# Reading a nanobody interface one edit at a time

The surface this binder covers is mostly greasy, with charge at its edges. It belongs to a BFN domain-containing protein from Coriobacteriia, and the binder is a nanobody, which reaches it with three loops: CDR1, CDR2 and CDR3. The structures and binding effects here are all computed, not measured, and may be mistaken.

Target sequence: MSLKRMDIQTVVVGGGPISSVIVLRLHDPRGVSSLSLPIKIGTIEASAISLGIDQESTERPLTHDLLRSVLDSLDADIKSVRIVGVRGTTFFSQIELISKEGEHIYVDARPSDAIALAVRTNAPIFADESVLEIAAAPDFTDVEKDVHAQEFEEFRQFIEGVSPEDFS

Starting nanobody sequence: QVQLVESGGGLVQPRGSLRLSCAASGFTDEIFYMSWYRQAPGKEREMVSTIWIDVGLTNYSDSVKGRFTISRDNAKNTVYLHMNSLKPEDTAVYYCNAKAGLLSPWGQGTQVTVSS

Computed backbone of the complex, before any changes:
Amino acid sequence: MSLKRMDIQTVVVGGGPISSVIVLRLHDPRGVSSLSLPIKIGTIEASAISLGIDQESTERPLTHDLLRSVLDSLDADIKSVRIVGVRGTTFFSQIELISKEGEHIYVDARPSDAIALAVRTNAPIFADESVLEIAAAPDFTDVEKDVHAQEFEEFRQFIEGVSPEDFS
Amino acid sequence: QVQLVESGGGLVQPRGSLRLSCAASGFTDEIFYMSWYRQAPGKEREMVSTIWIDVGLTNYSDSVKGRFTISRDNAKNTVYLHMNSLKPEDTAVYYCNAKAGLLSPWGQGTQVTVSS
Repeated sequence: MSLKRMDIQTVVVGGGPISSVIVLRLHDPRGVSSLSLPIKIGTIEASAISLGIDQESTERPLTHDLLRSVLDSLDADIKSVRIVGVRGTTFFSQIELISKEGEHIYVDARPSDAIALAVRTNAPIFADESVLEIAAAPDFTDVEKDVHAQEFEEFRQFIEGVSPEDFS
Repeated sequence: QVQLVESGGGLVQPRGSLRLSCAASGFTDEIFYMSWYRQAPGKEREMVSTIWIDVGLTNYSDSVKGRFTISRDNAKNTVYLHMNSLKPEDTAVYYCNAKAGLLSPWGQGTQVTVSS
């Protein structure tokens, strides 16, 4: 409905049980950005996005490189990637294609796959204003996983000498 | 009857510590994030810290970075704000906010006063 341009702020590639996250930031050419949108993604997909950002070449094409090649073979272009909805904590996105004949085609995709293609094709990333209203929060300038905060609280709970200044 | 209840405020000496708590109850939708805001007299409410519950990311305003830590207790549906190295400038009413679906409720606030 009302699409807002987004930038990739960071990609956190998790390992093993630790989740991976892509953080999008509302584009603000004045540099006073106010909103960030973190989206939980798979670790394999986080790696694919990271590799696409670095534009690293491998001996064998990754799955998202293959998807790009298929689109190129059909003379289709990626015009944009759009985060169009959220239900619970699950985000929905679309890839906007322009066919050889100039038709606009919308393909449902996971945000992780859509963004992996966007970074490889330099397509702009958008989010619908309704998604930002539901899920975006104040800007993340230094993003940290909560693991450290949970460990800190568990440590405090294990030390028996909680001082009076820790209570009010 | 969604509720957020803050506690842990009080009077503290400079360079002291406090722990604020925000207990959430009555939510039927999953909470996306919980935040602490504060409002000093004559000033606008400002963000202090946010924690995204599902993904576990945290954020801090520059004024509290390195001194405050936000955390959660997965079992109790509660978030904490651990405030260390407190300064007179940290004196404010601290409010808890949560975002769950279309709801964005606020708690009643808890007063933190750092004596000068």

Residues are numbered sequentially along each chain, not by an antibody scheme.

On the target, strand residues V21, P38 and K40 lie near loop residues T89, A137 and F140 and the helix stretch E133 to A135. In the starting model, the binder's F32 and Y33 (CDR1) cover T89, F91, I134, A135 and A137. From CDR2, W52 packs against P38 and F140, V55 and L57 meet V21, and D54 forms a salt bridge with K40. From CDR3, K99 hydrogen-bonds to the backbone of E133.

Each variant below is built on the running best, which changes only when a variant is predicted to beat it.

## 1. L57F + G101Y

What if two loops gain aromatic bulk at once, with L57F in CDR2 and G101Y in CDR3?

The L57F + G101Y variant is predicted to bind worse, so the starting design stays the running best. Before the edits, L57 packs against the target's V21, while G101 only grazes I134. The variant's model is too uncertain to show what the new rings do. One or both may be too large for the space available, but the pair can't be separated.

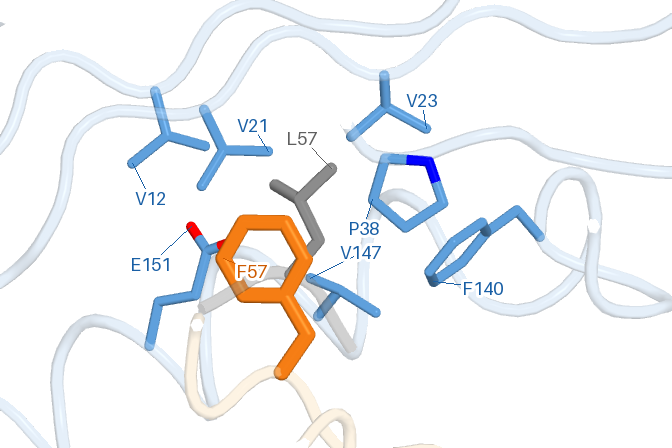
Close-up of L57F, with the old side chain in gray, the new one in orange and target residues including V12, V21, P38 and F140 in blue. In every panel, a dashed line is a polar contact in that particular model; only those that persist from model to model count as bonds in the text.

## 2. Y33Q

Can a polar, flexible glutamine stand in for the tyrosine at position 33 in CDR1?

Y33Q is predicted to bind far worse, and the running best is unchanged. Y33 rests against the target's A137, and no reliable placement emerges for Q33. Glutamine has no aromatic ring to lay on this nonpolar spot, which probably matters.

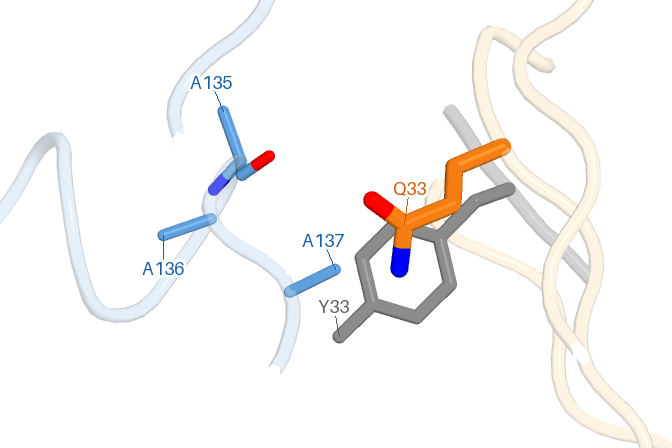
Close-up of Y33Q beside target residues A135, A136 and A137.

## 3. G56K

What does a long, positively charged side chain do at position 56, a bare glycine in CDR2?

G56K comes out about level in the calculation, so it is not carried forward. G56 has no lasting contact with the target, and K56 merely brushes the acidic E154. The binder also settles a little differently: E30 and D54 now touch T89, and V55 reaches P38. Such a light touch between opposite charges may simply add little.

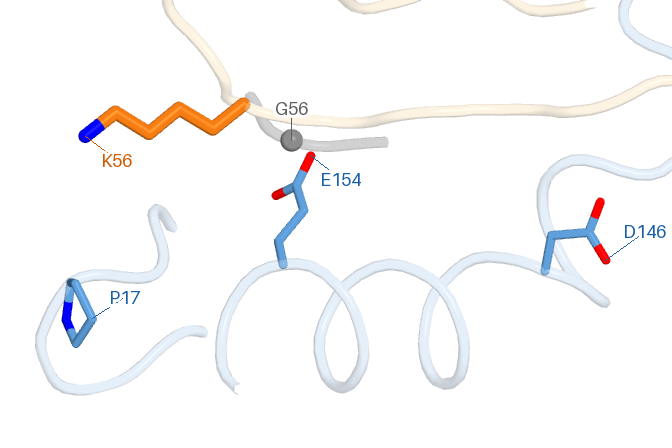
Close-up of G56K near target residues P17, D146 and E154.

## 4. W52L

Does position 52, in CDR2, need its large tryptophan, or will a smaller greasy leucine do?

W52L is favored by the calculation and becomes the running best. L52 still packs against the target's P38 and F140, just as W52 did. The pose shifts as well, and the binder's E30 now packs on T89 and hydrogen-bonds to both its backbone and its side chain. Leucine may keep the nonpolar contact while its smaller size lets the loops settle better.

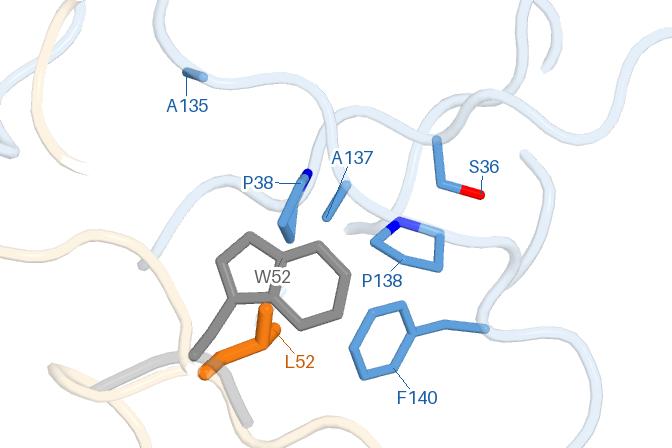
Close-up of W52L with target residues P38, A135, A137 and F140.

## 5. D54S

How much depends on the negative charge at position 54 in CDR2, if a small, neutral serine replaces it?

The calculation disfavors D54S, and the W52L design remains the running best. D54's salt bridge with the target's K40 disappears, and S54 packs on S19 instead. The pose moves too: F32 loses V86 and I134, and Y33 loses P138. The lost charge pair and the weaker CDR1 contacts may both contribute.

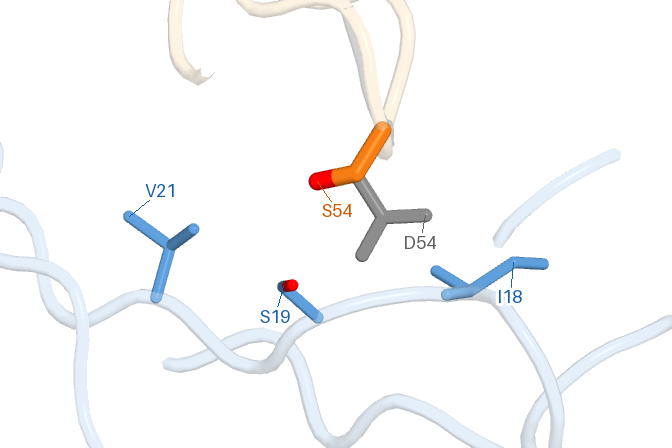
Close-up of D54S, with the old binder laid onto the new pose, near target residues I18, S19 and V21.

## 6. Y33L

Glutamine is polar, so might a greasy leucine serve better at position 33?

Y33L is predicted to bind far worse, and the running best stands. In that design Y33 packs on the target's A137 and P138, whereas L33 has no dependable position in the model. Neither leucine nor glutamine has an aromatic ring, so greasiness alone is probably not enough here.

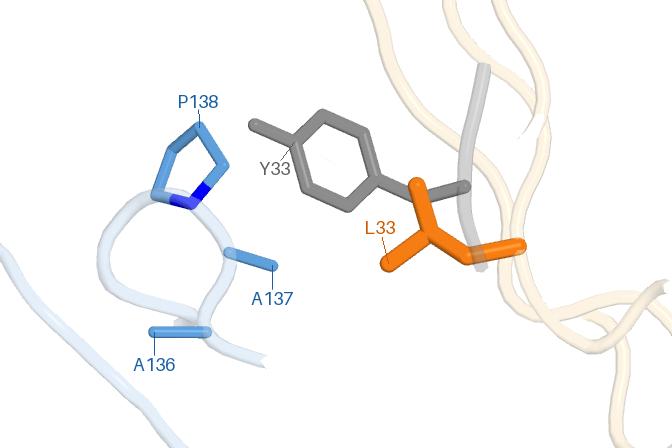
Close-up of Y33L beside target residues A136, A137 and P138.

## 7. E30D + D54Q + T58G + G101S

What happens when four edits arrive together: a shorter acid in CDR1 (E30D), a neutral amide and a glycine in CDR2 (D54Q and T58G), and a small polar residue in CDR3 (G101S)?

This variant is predicted to bind better and is the new running best. D30 still packs on the target's T89 but loses E30's hydrogen bonds. Q54 gives up the salt bridge with K40 and packs on T89. G58 gains a backbone hydrogen bond to Q150, and S101 only skims I134. Elsewhere, K65 loses a salt bridge with D142, while D62 no longer sits close to that like charge. No single edit can take the credit, but the K40 salt bridge is evidently not indispensable.

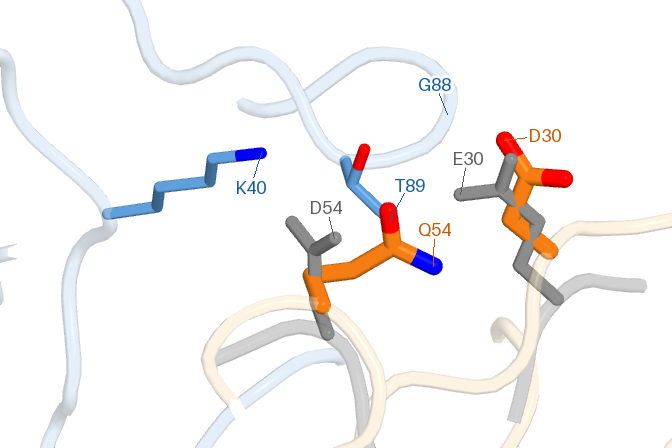
Close-up of D54Q and E30D near target residues K40, G88 and T89.

## 8. G58I

Would a bulky, greasy isoleucine improve on the new glycine at position 58 in CDR2?

G58I is predicted to bind worse, so glycine stays in the running best. The backbone hydrogen bond from G58 to the target's Q150 is gone, and I58 offers only faint contact with F140 and V143. F32 also loses V86, and L57 loses V147. Isoleucine's bulk may disturb a close backbone approach that glycine allows.

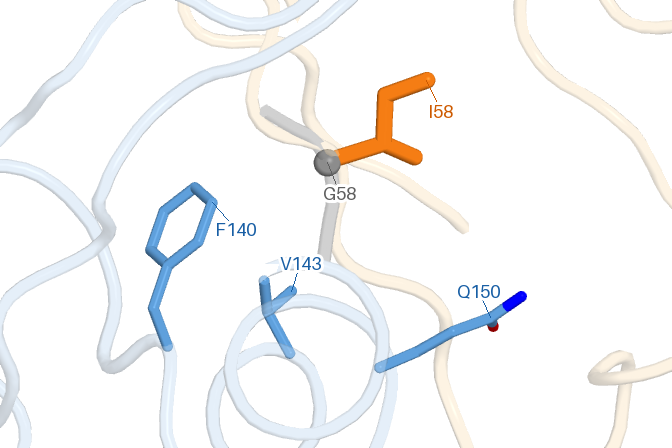
Close-up of G58I with target residues F140, V143 and Q150.

## 9. D30A + Q54Y + L57D + S101L

Now CDR1 loses a charge (D30A), CDR2 gains a ring and a charge (Q54Y and L57D), and CDR3 gains a greasy side chain (S101L). Does the exchange pay?

This variant is strongly disfavored by the calculation, and the running best holds. There, D30 and Q54 pack on the target's T89, L57 lies against F140, V143 and V147, and S101 barely meets I134. The variant has no trustworthy pose to compare. A charged aspartate is a poor match for L57's nonpolar surroundings, though the other three edits may also contribute.

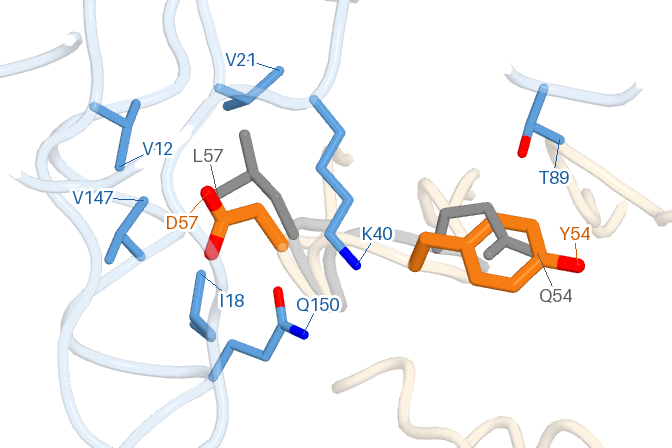
Close-up of Q54Y and L57D, with the variant laid onto the earlier design's pose, near target residues V21, K40, T89 and V147.

## 10. F32I + I51T + G56V + L57H

Can CDR1 swap its phenylalanine for isoleucine (F32I) while CDR2 takes I51T, G56V and L57H?

The prediction is far worse binding, and nothing is carried forward. In the running best, F32 packs on the target's V86, T89, F91, I134 and A135, L57 covers F140, V143 and V147, and G56 makes a backbone hydrogen bond to Q150. I51 has no steady contact. The model of the variant is unclear, so the damage can't be assigned, though polar histidine seems ill suited to L57's greasy setting.

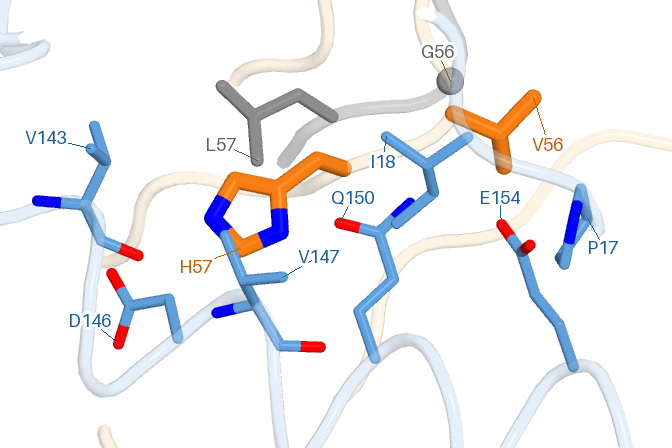
Close-up of L57H and G56V, with the variant laid onto the earlier design's pose, near target residues I18, V143, V147 and Q150.

## 11. L57T

What does position 57 in CDR2 do when it alone changes, from leucine to the smaller, more polar threonine?

L57T is predicted to bind worse, leaving the running best as it was. L57 packs on the target's F140, V143 and V147, while T57 keeps only V143. With no other edit involved, the likely reason is lost nonpolar contact.

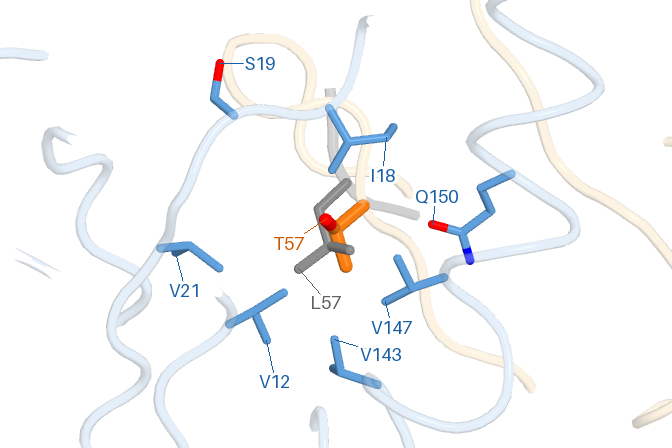
Close-up of L57T with target residues V21, V143, V147 and Q150.

## 12. N59I

Is the polar asparagine at position 59, late in CDR2, worth more than a greasy isoleucine?

N59I makes next to no predicted difference, so N59 is kept. Both residues pack on the target's F140, but I59 gives up N59's hydrogen bond to the backbone of D139. Meanwhile Y33 gains one to the backbone of A136, and L57 loses F140. These gains and losses may roughly cancel.

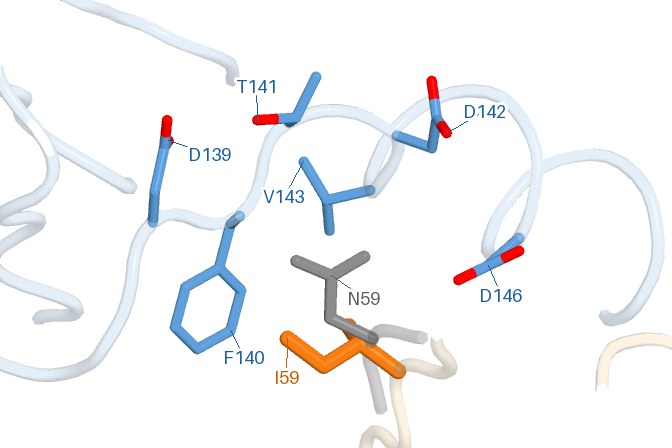
Close-up of N59I near target residues D139, F140, V143 and D146.

## 13. I51V + L52I + L57M + N59A

How does CDR2 respond to four modest changes, I51V, L52I, L57M and N59A, all to nonpolar residues?

Together they are predicted to bind far worse, and the running best remains. V51 scarcely meets the target's Q150, and I52 keeps both P38 and F140. M57 holds V143 and gains V21 but loses F140 and V147. A59 keeps F140 without the hydrogen bond to D139, and F32 loses F91. These changes look too small to explain so large a drop.

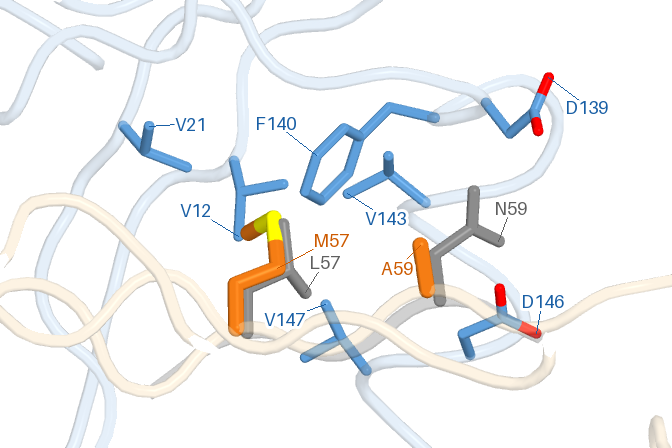
Close-up of L57M and N59A with target residues V21, D139, F140 and V147.

## 14. N59Y

What if position 59 receives a side chain that is both aromatic and able to hydrogen-bond?

N59Y is favored by the calculation and becomes the running best. N59 hydrogen-bonds to the backbone of the target's D139 and packs on F140. Y59 hydrogen-bonds to the backbone of P138 instead, and packs on P138, F140 and D146. Tyrosine's larger, aromatic surface probably helps, since it adds contact without giving up a polar link.

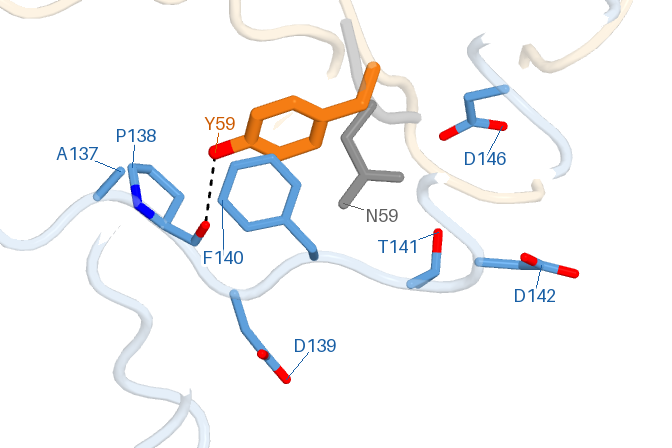
Close-up of N59Y with target residues P138, D139, F140 and D146.

## 15. L52D + G58S + Y59Q + L102I

Will the interface accept more polarity in CDR2 (L52D, G58S and Y59Q) with a reshaped greasy residue in CDR3 (L102I)?

The variant is predicted to bind far worse, and the running best is kept. There, L52 packs on the target's P38 and F140, Y59 covers P138, F140 and D146, G58 holds its backbone hydrogen bond to Q150, and L102 packs on E133 and I134. None of the replacements can be placed with confidence. A charge at position 52 would face nonpolar neighbors, a plausible but unisolated cause.

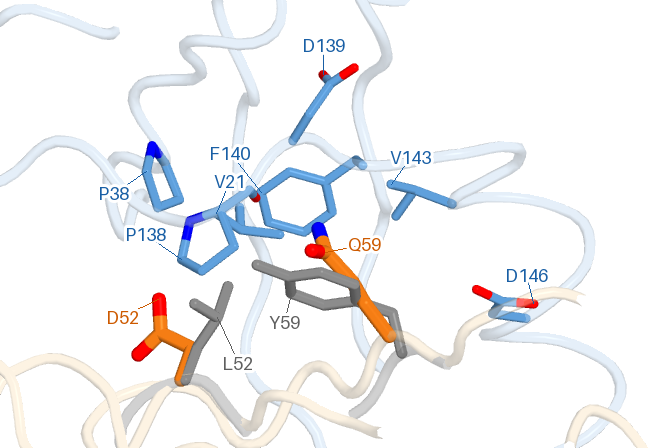
Close-up of Y59Q and L52D, with the variant laid onto the earlier design's pose, near target residues P38, P138, F140 and D146.

## 16. L52P + V55N + Y59H + S101A

What about a rigid proline (L52P), a polar asparagine (V55N) and a smaller ring (Y59H) in CDR2, plus S101A in CDR3?

The calculation strongly disfavors this set, so the running best does not move. Its V55 packs on the target's S19, V21 and K40 and shares a backbone-to-backbone hydrogen bond with S19. L52 and Y59 cover P38, P138, F140 and D146, while S101 hardly touches I134. The variant's own contacts can't be read reliably. Polar N55 may suit V21 poorly, but any of the edits could be responsible.

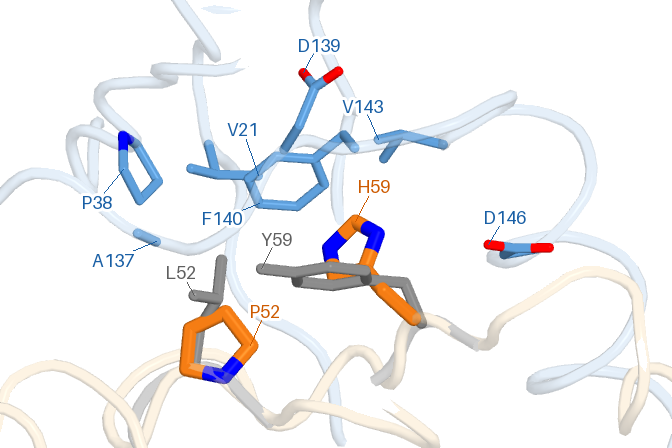
Close-up of Y59H and L52P, with the variant laid onto the earlier design's pose, near target residues P38, A137, F140 and D146.

## 17. T50K

Could a lysine at position 50, at the start of CDR2, find a useful partner?

T50K is predicted to bind far worse and is not adopted. T50 has only a glancing contact with the target's P138, and K50 has no clear pose. Lysine's length and charge may be hard to accommodate beside a proline, although the contacts alone don't account for so large an effect.

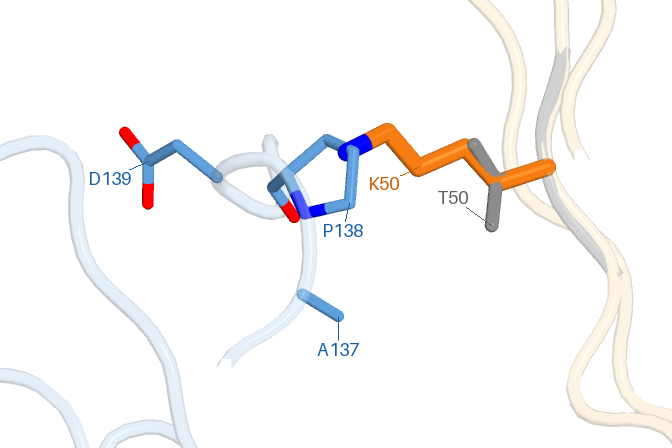
Close-up of T50K, with the variant laid onto the earlier design's pose, near target residues A137, P138 and D139.

## 18. F32L + L52I

What if two greasy positions keep their character but change shape, with F32L in CDR1 and L52I in CDR2?

F32L + L52I is predicted to bind better and becomes the running best. L32 keeps the target's T89, I134 and A135 but loses V86 and F91, and I52 keeps P38 but loses F140. In return, D30 reaches G88, and Y33 packs on P38 and hydrogen-bonds to the backbone of A135. The reshaped side chains may let Y33 sit better, but the two edits aren't separated.

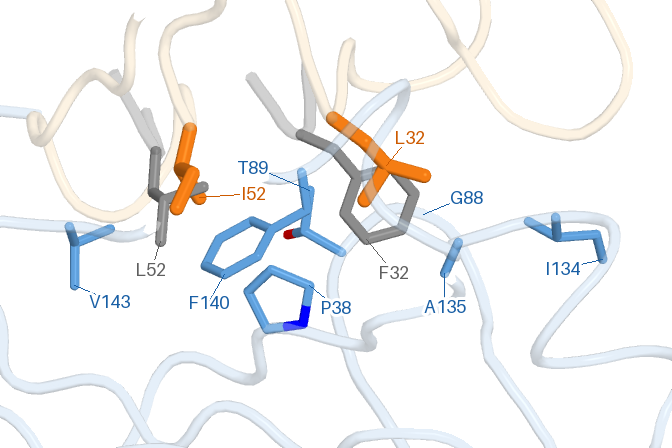
Close-up of F32L and L52I with target residues P38, T89, I134 and F140.

## The design that comes out best

The F32L + L52I variant is the overall best, predicted to bind far better than the start. It differs from the start by E30D, F32L, W52I, D54Q, T58G, N59Y and G101S.

Final nanobody sequence: QVQLVESGGGLVQPRGSLRLSCAASGFTDDILYMSWYRQAPGKEREMVSTIIIQVGLGYYSDSVKGRFTISRDNAKNTVYLHMNSLKPEDTAVYYCNAKASLLSPWGQGTQVTVSS

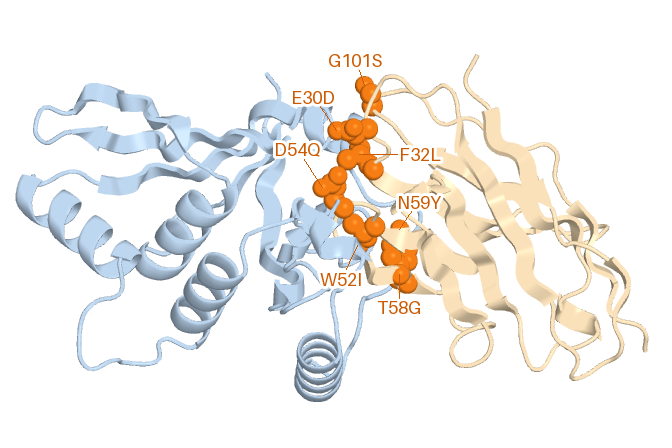
The whole final complex, with the target in pale blue, the binder in pale orange and the side chains that differ from the start as orange spheres.

## What this target wants from a binder

The predictions favor a mostly nonpolar binder surface with a few well-placed hydrogen bonds.

Position 33 gives the clearest lesson: keep tyrosine, which meets P38 and the A135 to P138 stretch. Both single replacements are predicted to be far worse. Position 59 also favors tyrosine, which packs on A137 and F140 and hydrogen-bonds to the backbone of P138.

Position 57 wants a medium-sized greasy side chain. Leucine outdoes threonine on its own, while the other replacements fail only in company. Position 52 also suits a greasy residue: leucine beats tryptophan, and isoleucine appears in both a winning and a losing combination, so its own value is open. Leucine works at position 32 alongside L52I. V55, K99 and L102 hold useful contacts in the final model, but no trial tests them alone.

Glycine looks better than isoleucine at position 58. At position 54, serine is disfavored, while glutamine appears in a favored set, so a salt bridge with K40 seems optional.

Avoid lysine at position 50, and be wary of putting charge or extra polarity against the greasy patch around P38, F140 and V143.